Shaping a helical minibinder against a DUF1963 protein

The most distinctive residue at this site is the target's very last one, a tyrosine whose aromatic ring lies among loops rich in aspartate and glutamate. The target is a DUF1963 domain-containing protein from the Terrabacteria group, and the binder is a 72-residue minibinder. Every structure here, and every gain, loss or tie, is a computational estimate and not a measurement.

Target sequence: MGNINEKMEKFRRAAFEPVTEDRDGGLTASKFSGKPWLGEGENWPVCGICGKEMQLFVQLNLDQLPQELNNQFGSGLLQMFYCTNGEQECEVEAEAFYPFAKSTLLRVVNPAAGKAAANIKIPSPAVIPDYFPAKVITGWLQKEDYPNPEETQSLGLELAEDEWNELADSDFPLGGDKLAGWPSWVQGIEYPDCPVCKESMRLVFQVDSEDNLPYTFGDSGCGHITQCKNHPEVVAFGWACY

Starting binder: MSEARLEYLKKQLEIAKFNLKKHIKELEEEIKNYEENGGDKKEFRSFVYQTKKAIKQFAEFREKFIEMIEAN

This is the structural model for those sequences.
């Protein structure tokens, strides 16, 4: 971050890399794959295209996030279910790279408001890929993050050619799975609008291809879980690939 | 590992190899074209940024999939 460090300081954000262990955690733990918390009487969520159970990709316990985030994402369990059925290619039919696709479920649930479902069993995985080992998130490693050059200019900072090249050649925005920070955009800036209030939704969690989940979004793409500031229960997922 | 998992990894490795080669070639061709014929500077630097990012990603994926295949 050579000669642009002073200009970029106002855009600095904390981002958090998940620290994982190769096991399932409790039903309310933050995790990749494994067992989600489900409410009493609830069946495992199914794909709106094929009707088969969707893979749990991410569960985040919003009550256990780093204090540095000042509880900005609210309370409860943020859950992302994603259809991985390769036989029907539901991802393509539902256009799951766009938010609110029928082949996904993004939601926030409140385990304090009710009882967990009894006897939650992980369903047989959808074919291809059929391998999603559980990883519990036991902690968060804080990193500093900065936006890419295109987003930096959209926020009102003009970059000279050498400043553009320096930022473009940097490691920022951070890749991989991460909590908060700046989105590592693949096809350009893609913040969804909240369907209720129409305001831009903010990044919560970046889900990168083949990091903690053995899943590739198209050709090595990167996805982003976003949340409405005014409606914390409104969460979305979208992705773009190369 | 299962046969299905191994076949998946091998397929992903070939996709990474193909895309790595493709993006390197596209970057070289676009740099040459810009140097010879010019063009919009903002479009050129956006293309270079995105293509370099793709090259880095597929190079990392190639190595990752090789390691996964060899570890099992």

Below, residues numbered up to 72 are the binder's, and all higher numbers are the target's. In the starting model, the binder's second helix ran from the target's W164, past that terminal Y242, to E210, while the first helix reached P214 and T216. A script chose the mutations and applied them to the best design so far, called the reference.

The first design was H23N/R45N. H23, on the first helix, only grazed Y242, while R45, on the second, hydrogen-bonded to Q153 and lay against W164. The pair was predicted to yield a looser binder. N23 made no lasting contact, and N45 merely brushed E161, W164 and N165. Asparagine may be too short to replace arginine here, though either mutation could have been responsible.

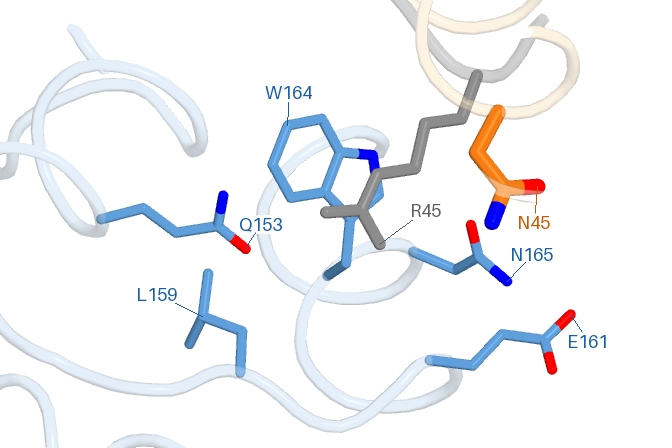
R45N near the target's Q153, E161 and W164, with the old side chain in gray, the new one in orange and target residues in blue. Here and below, any dashes link polar atoms that lie close in one sampled model; a bond that most other predictions lack is treated as absent in the text.

A54K replaced a second-helix alanine that rested on Y242. The variant was expected to be less able to bind. K54 still met the ring, and M68 picked up a contact with E210, so the contacts do not explain the loss. A long, charged side chain may sit poorly where a methyl group had fitted.

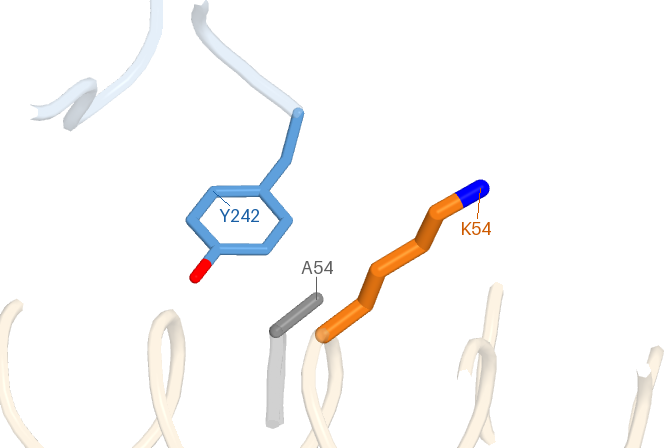
A54K beside the target's Y242.

R45L/Y49Q changed the arginine at Q153 and W164 along with a tyrosine lying against P149 and A168. With both adopted, the modelled binding was far looser, and the binder could not be placed reliably. Losing a charge and an aromatic ring together may have stripped too much from this end of the helix.

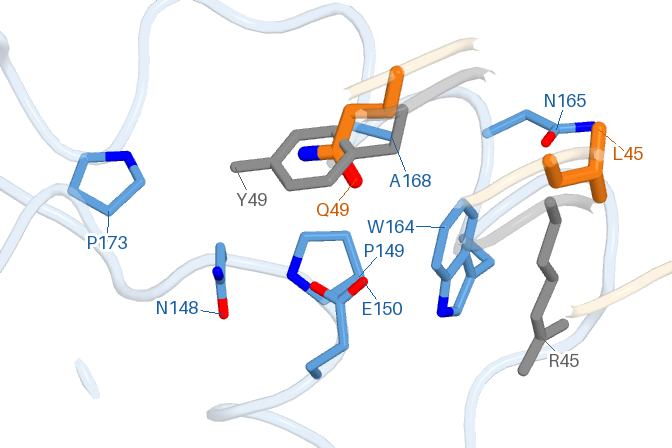
R45L and Y49Q near the target's P149, E150, W164 and A168.

Next came R62K, at a second-helix position with no stable hold on the target. The computed verdict was an equivalent binder. The lysine kept the charge and likewise stayed clear of the interface.

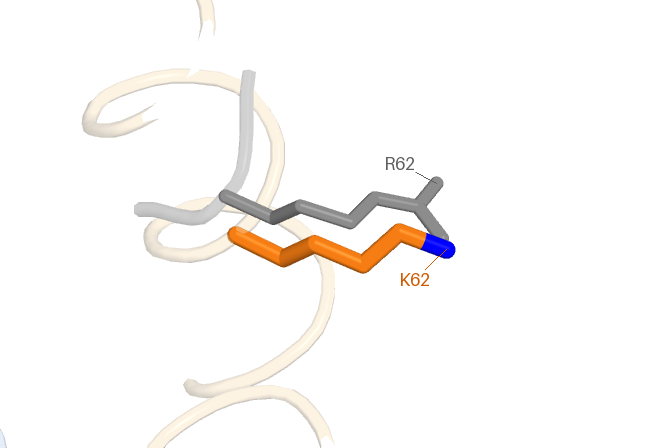
R62K, with no target residue close enough to draw.

K52W/F61L paired a second-helix lysine outside the interface with a phenylalanine nestled against S209, E210 and S220. The predicted outlook for binding was strongly negative, and no dependable bound arrangement emerged. Branched leucine might fit that spot badly, or the bulky tryptophan might be disruptive; this design could not separate the two.

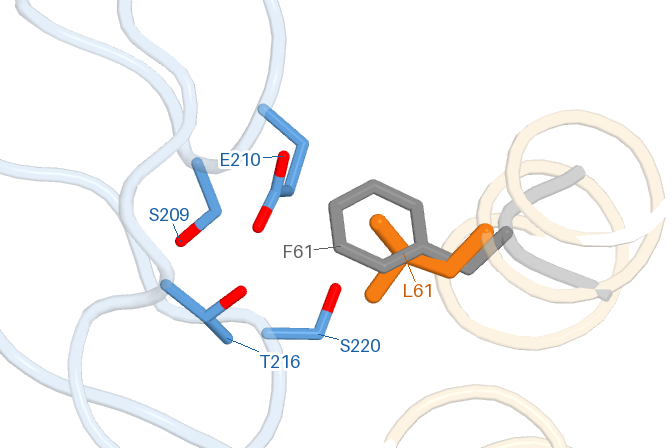
F61L near the target's S209, E210 and S220, with the variant laid onto the earlier design's pose.

K64N changed a lysine late in the second helix that lay along E210 and hydrogen-bonded to its backbone. Put simply, the binder was predicted to stick far less tightly. N64 had no lasting contact with the target, suggesting that lysine's reach, and perhaps its charge, mattered at this acidic loop.

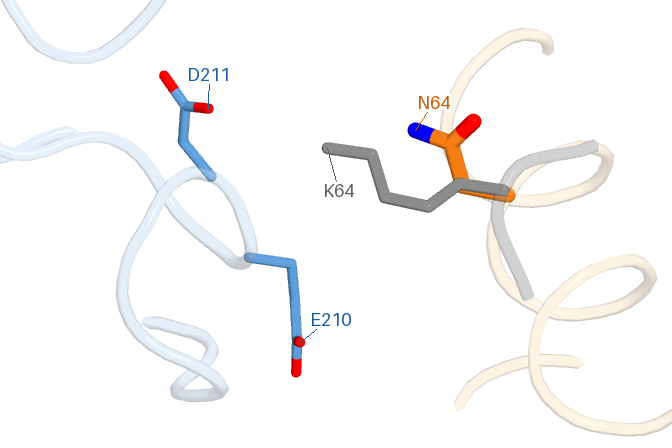
K64N near the target's E210 and D211.

Q57K/F61M altered the middle of the interface, where Q57 touched Y242 and hydrogen-bonded to the S220 backbone, and F61 met S209, E210 and S220. The pair yielded a tighter binder in the model and became the reference. K57 formed a salt bridge with D208 while lying against S220 and Y242, and M61 kept the contact with E210. The new charge pairing is an appealing explanation, but neither mutation was tried alone.

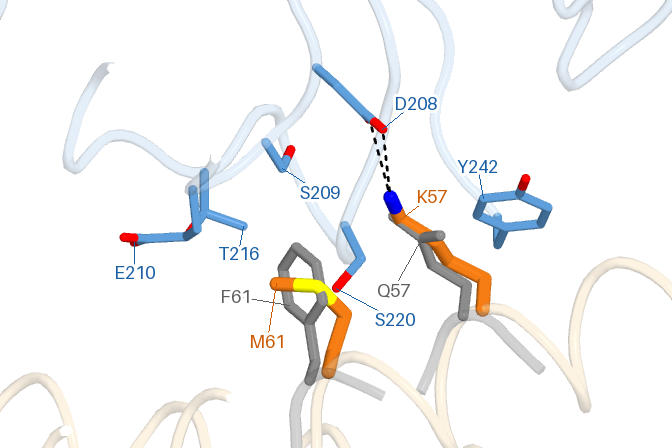
Q57K and F61M among the target's D208, E210, S220 and Y242.

E7K reversed a charge on the first helix, at a residue that did not engage the target. The variant was expected to bind about as well as the reference. K7 found no partner either, so positive charge away from the interface seemed to offer little.

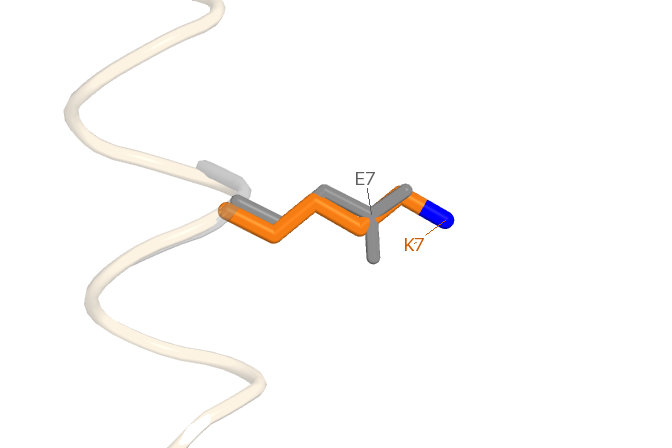
E7K, with no target residue near enough to show.

In R5E/A54V, the first-helix arginine had been salt-bridged to E210 and leaning on P214, and the alanine had been on Y242. With these mutations, the binder was predicted to bind more loosely. E5 instead rested on Y131 and hydrogen-bonded to it, V54 stayed on Y242, and K64 no longer lay along E210. Repulsion between E5 and E210 is plausible, though the larger valine may have contributed.

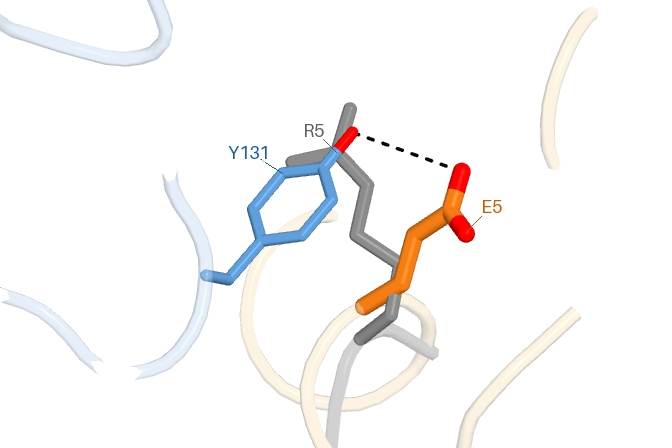
R5E beside the target's Y131, with the old binder laid onto the new pose.

R45W/M68Y put aromatic rings in place of the arginine against W164 and a second-helix methionine that skimmed E210. The computed verdict was a badly impaired binder, with no trustworthy placement on the target. That left no contacts to explain the result, though rigid rings may be harder to accommodate than flexible chains.

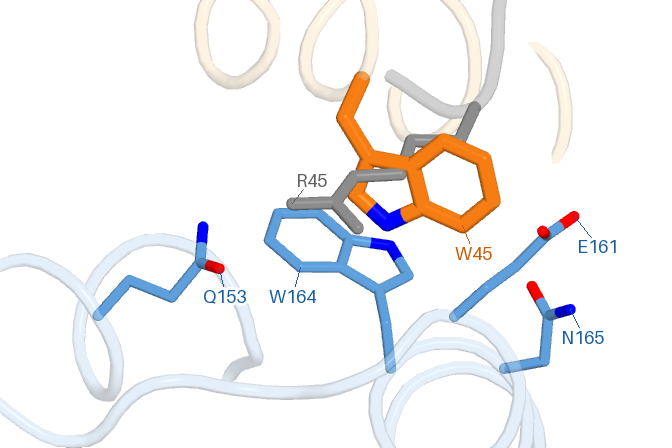
R45W near the target's Q153, E161, W164 and N165.

Y8L replaced a first-helix tyrosine that hydrogen-bonded to T216 in the reference. The predicted outlook was positive, and this design became the reference. L8 itself made no persistent contact, but I15 now rested on D219. The benefit was probably indirect: leucine is smaller and favors helices, and it may have let the first helix settle differently.

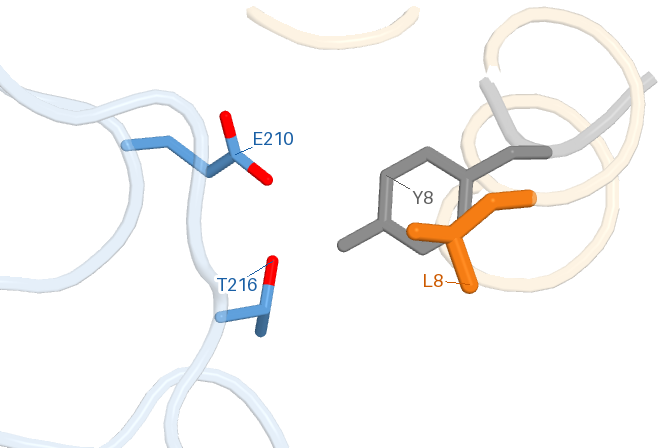
Y8L near the target's E210 and T216.

K57R changed the lysine that paired with D208 and touched S220 and Y242. The binder was expected to stick much as before, so the reference stayed. R57 kept the salt bridge and added hydrogen bonds to the backbones of S220 and G221, but left Y242. Either long, positive side chain appeared to serve.

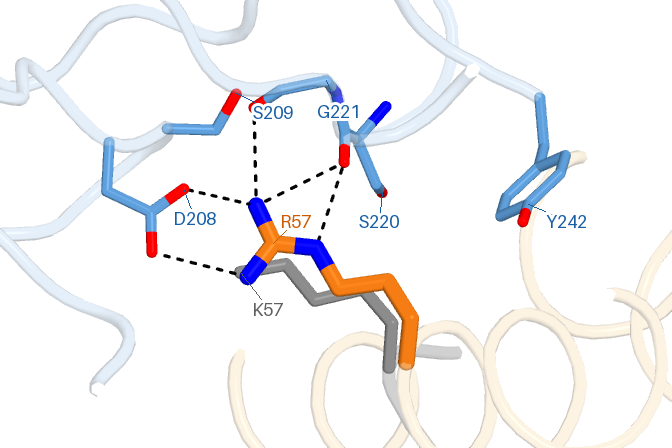
K57R among the target's D208, S220, G221 and Y242.

S46D/K57R combined that same swap opposite D208 with a change to a second-helix serine hydrogen-bonded to E150. It yielded a binder predicted to match the reference. D46 only brushed W164, and both it and Q50 lacked their bonds to E150, while Y49 gained one to N148. R57 held D208, S220, G221 and Y242. The bonds to E150 seemed dispensable, or their loss was offset.

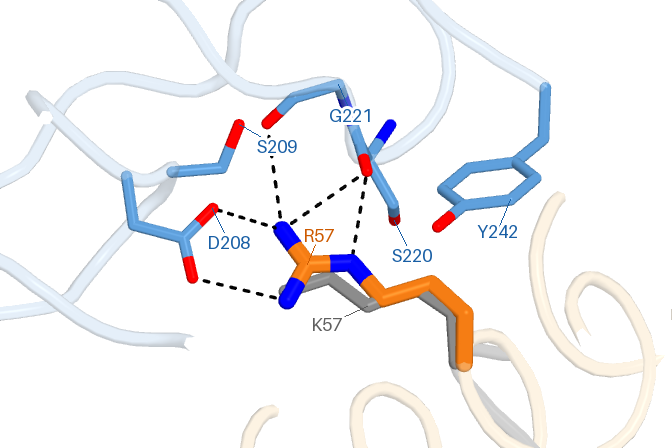
K57R from the S46D/K57R design, with the target's D208, S220, G221 and Y242.

I15R changed the first-helix isoleucine resting on D219. The variant was computed to be about as able to bind. R15 formed a salt bridge with D219, which may have been worth no more than the contact it replaced, since charged groups pay a price for leaving water.

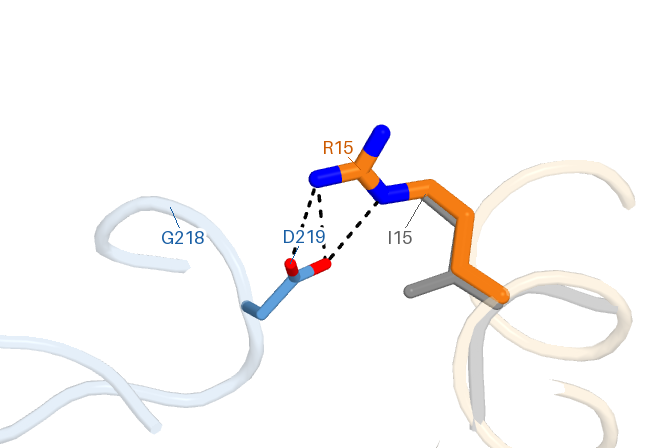
I15R near the target's G218 and D219.

R5F/R45M made two arginines hydrophobic, one at E210 and P214, the other at W164. With both in place, the modelled binding was far looser. M45 still lay against W164 and also met E161, and K53 gained a hydrogen bond to S184. However, F5 made no lasting contact, Q12 left T216 and I15 left D219, suggesting that the first helix had lost its hold.

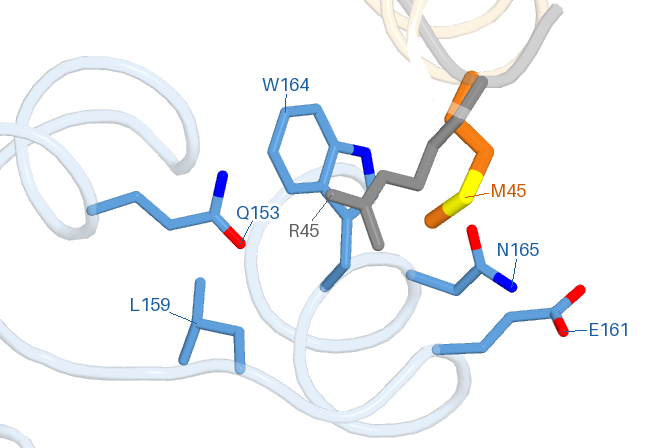
R45M near the target's Q153, E161 and W164.

Q12N/K57R shortened the first-helix glutamine lying on T216 and again swapped the lysine paired with D208. The computed verdict was an equivalent binder. N12 hydrogen-bonded to T216, and R57 kept the salt bridge and bonded to the S220 and G221 backbones. Both changes preserved the basic chemistry, which probably explains the tie.

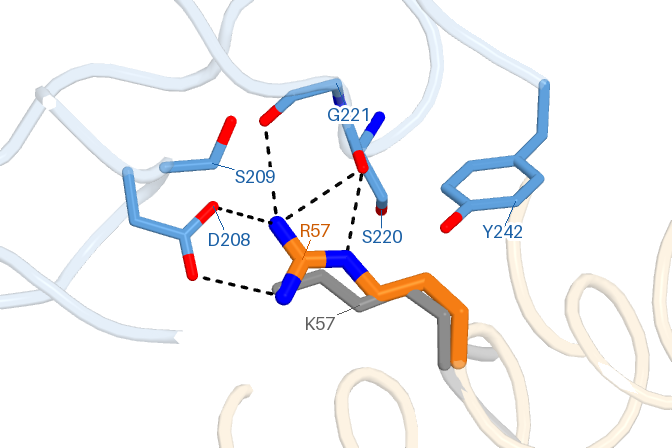
K57R from the Q12N/K57R design, with the target's D208, S220, G221 and Y242.

Y49H changed the tyrosine that, in the reference, spread across N148, P149, E150 and A168. The predicted outlook was neutral. H49 kept those contacts, reached W164 and hydrogen-bonded to E150. Meanwhile Q50 lost its bond to E150, and K53 traded contact with Y242 for a bond to S184. A smaller ring apparently covered this patch adequately.

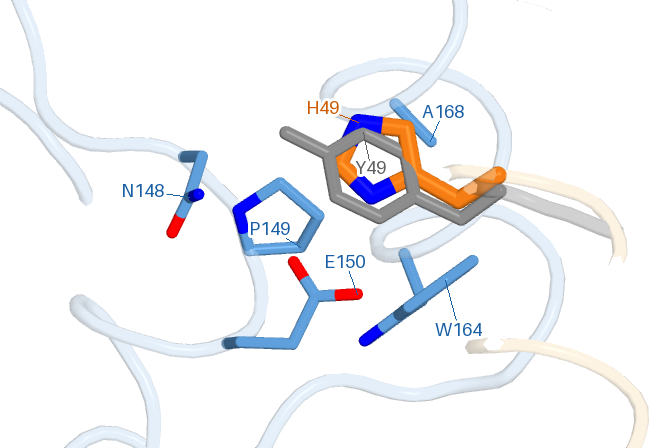
Y49H among the target's N148, P149, E150, W164 and A168.

R5N changed only the arginine at E210 and P214. The binder was predicted to stick far less tightly. N5 did not engage the target, and the links from S2 to D130, Q12 to T216 and I15 to D219 all disappeared. This echoed R5F/R45M and suggests that R5 anchored the first helix.

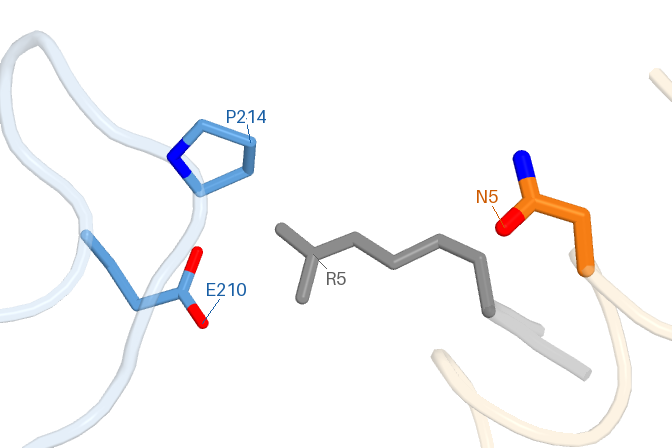
R5N near the target's E210 and P214.

The best design overall was Y8L/Q57K/F61M. It was predicted to bind far better than the starting binder, with a confidently modelled interface.

Final binder: MSEARLELLKKQLEIAKFNLKKHIKELEEEIKNYEENGGDKKEFRSFVYQTKKAIKKFAEMREKFIEMIEAN

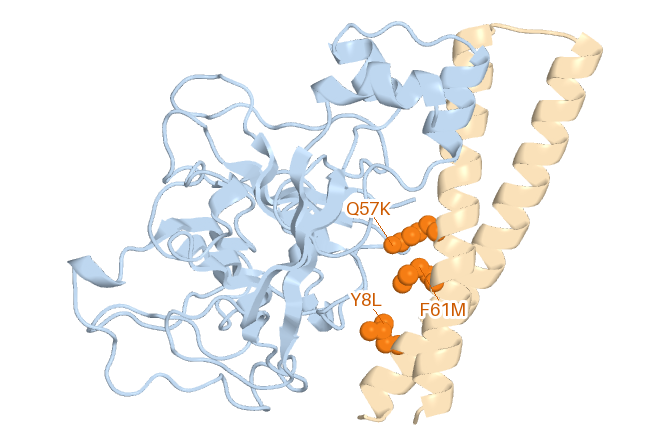
The final complex, with the target in pale blue, the binder in pale orange and the side chains that differ from the start as orange spheres.

For this target, the predictions favor long, positive side chains aimed at particular acidic residues: R5 and K64 at E210, and lysine or arginine at 57 facing D208. Shortening either R5 or K64 to asparagine was very costly, whereas new positive charge at 7 or 15 brought no gain. K53, F58 and a small A54 surrounded Y242 in the final model, with K56 at D171 and M61 and F65 at E210, although K53, K56, F58 and F65 were never varied.

Elsewhere, the models favor leucine over tyrosine at 8 and accept tyrosine or histidine at 49, against P149 and A168. Arginine looks safest at 45, beside W164, since every design replacing it fared worse, though always with a second mutation. The changes to avoid, on these predictions, are enlarging position 54 and removing the long, positive side chains that hold E210.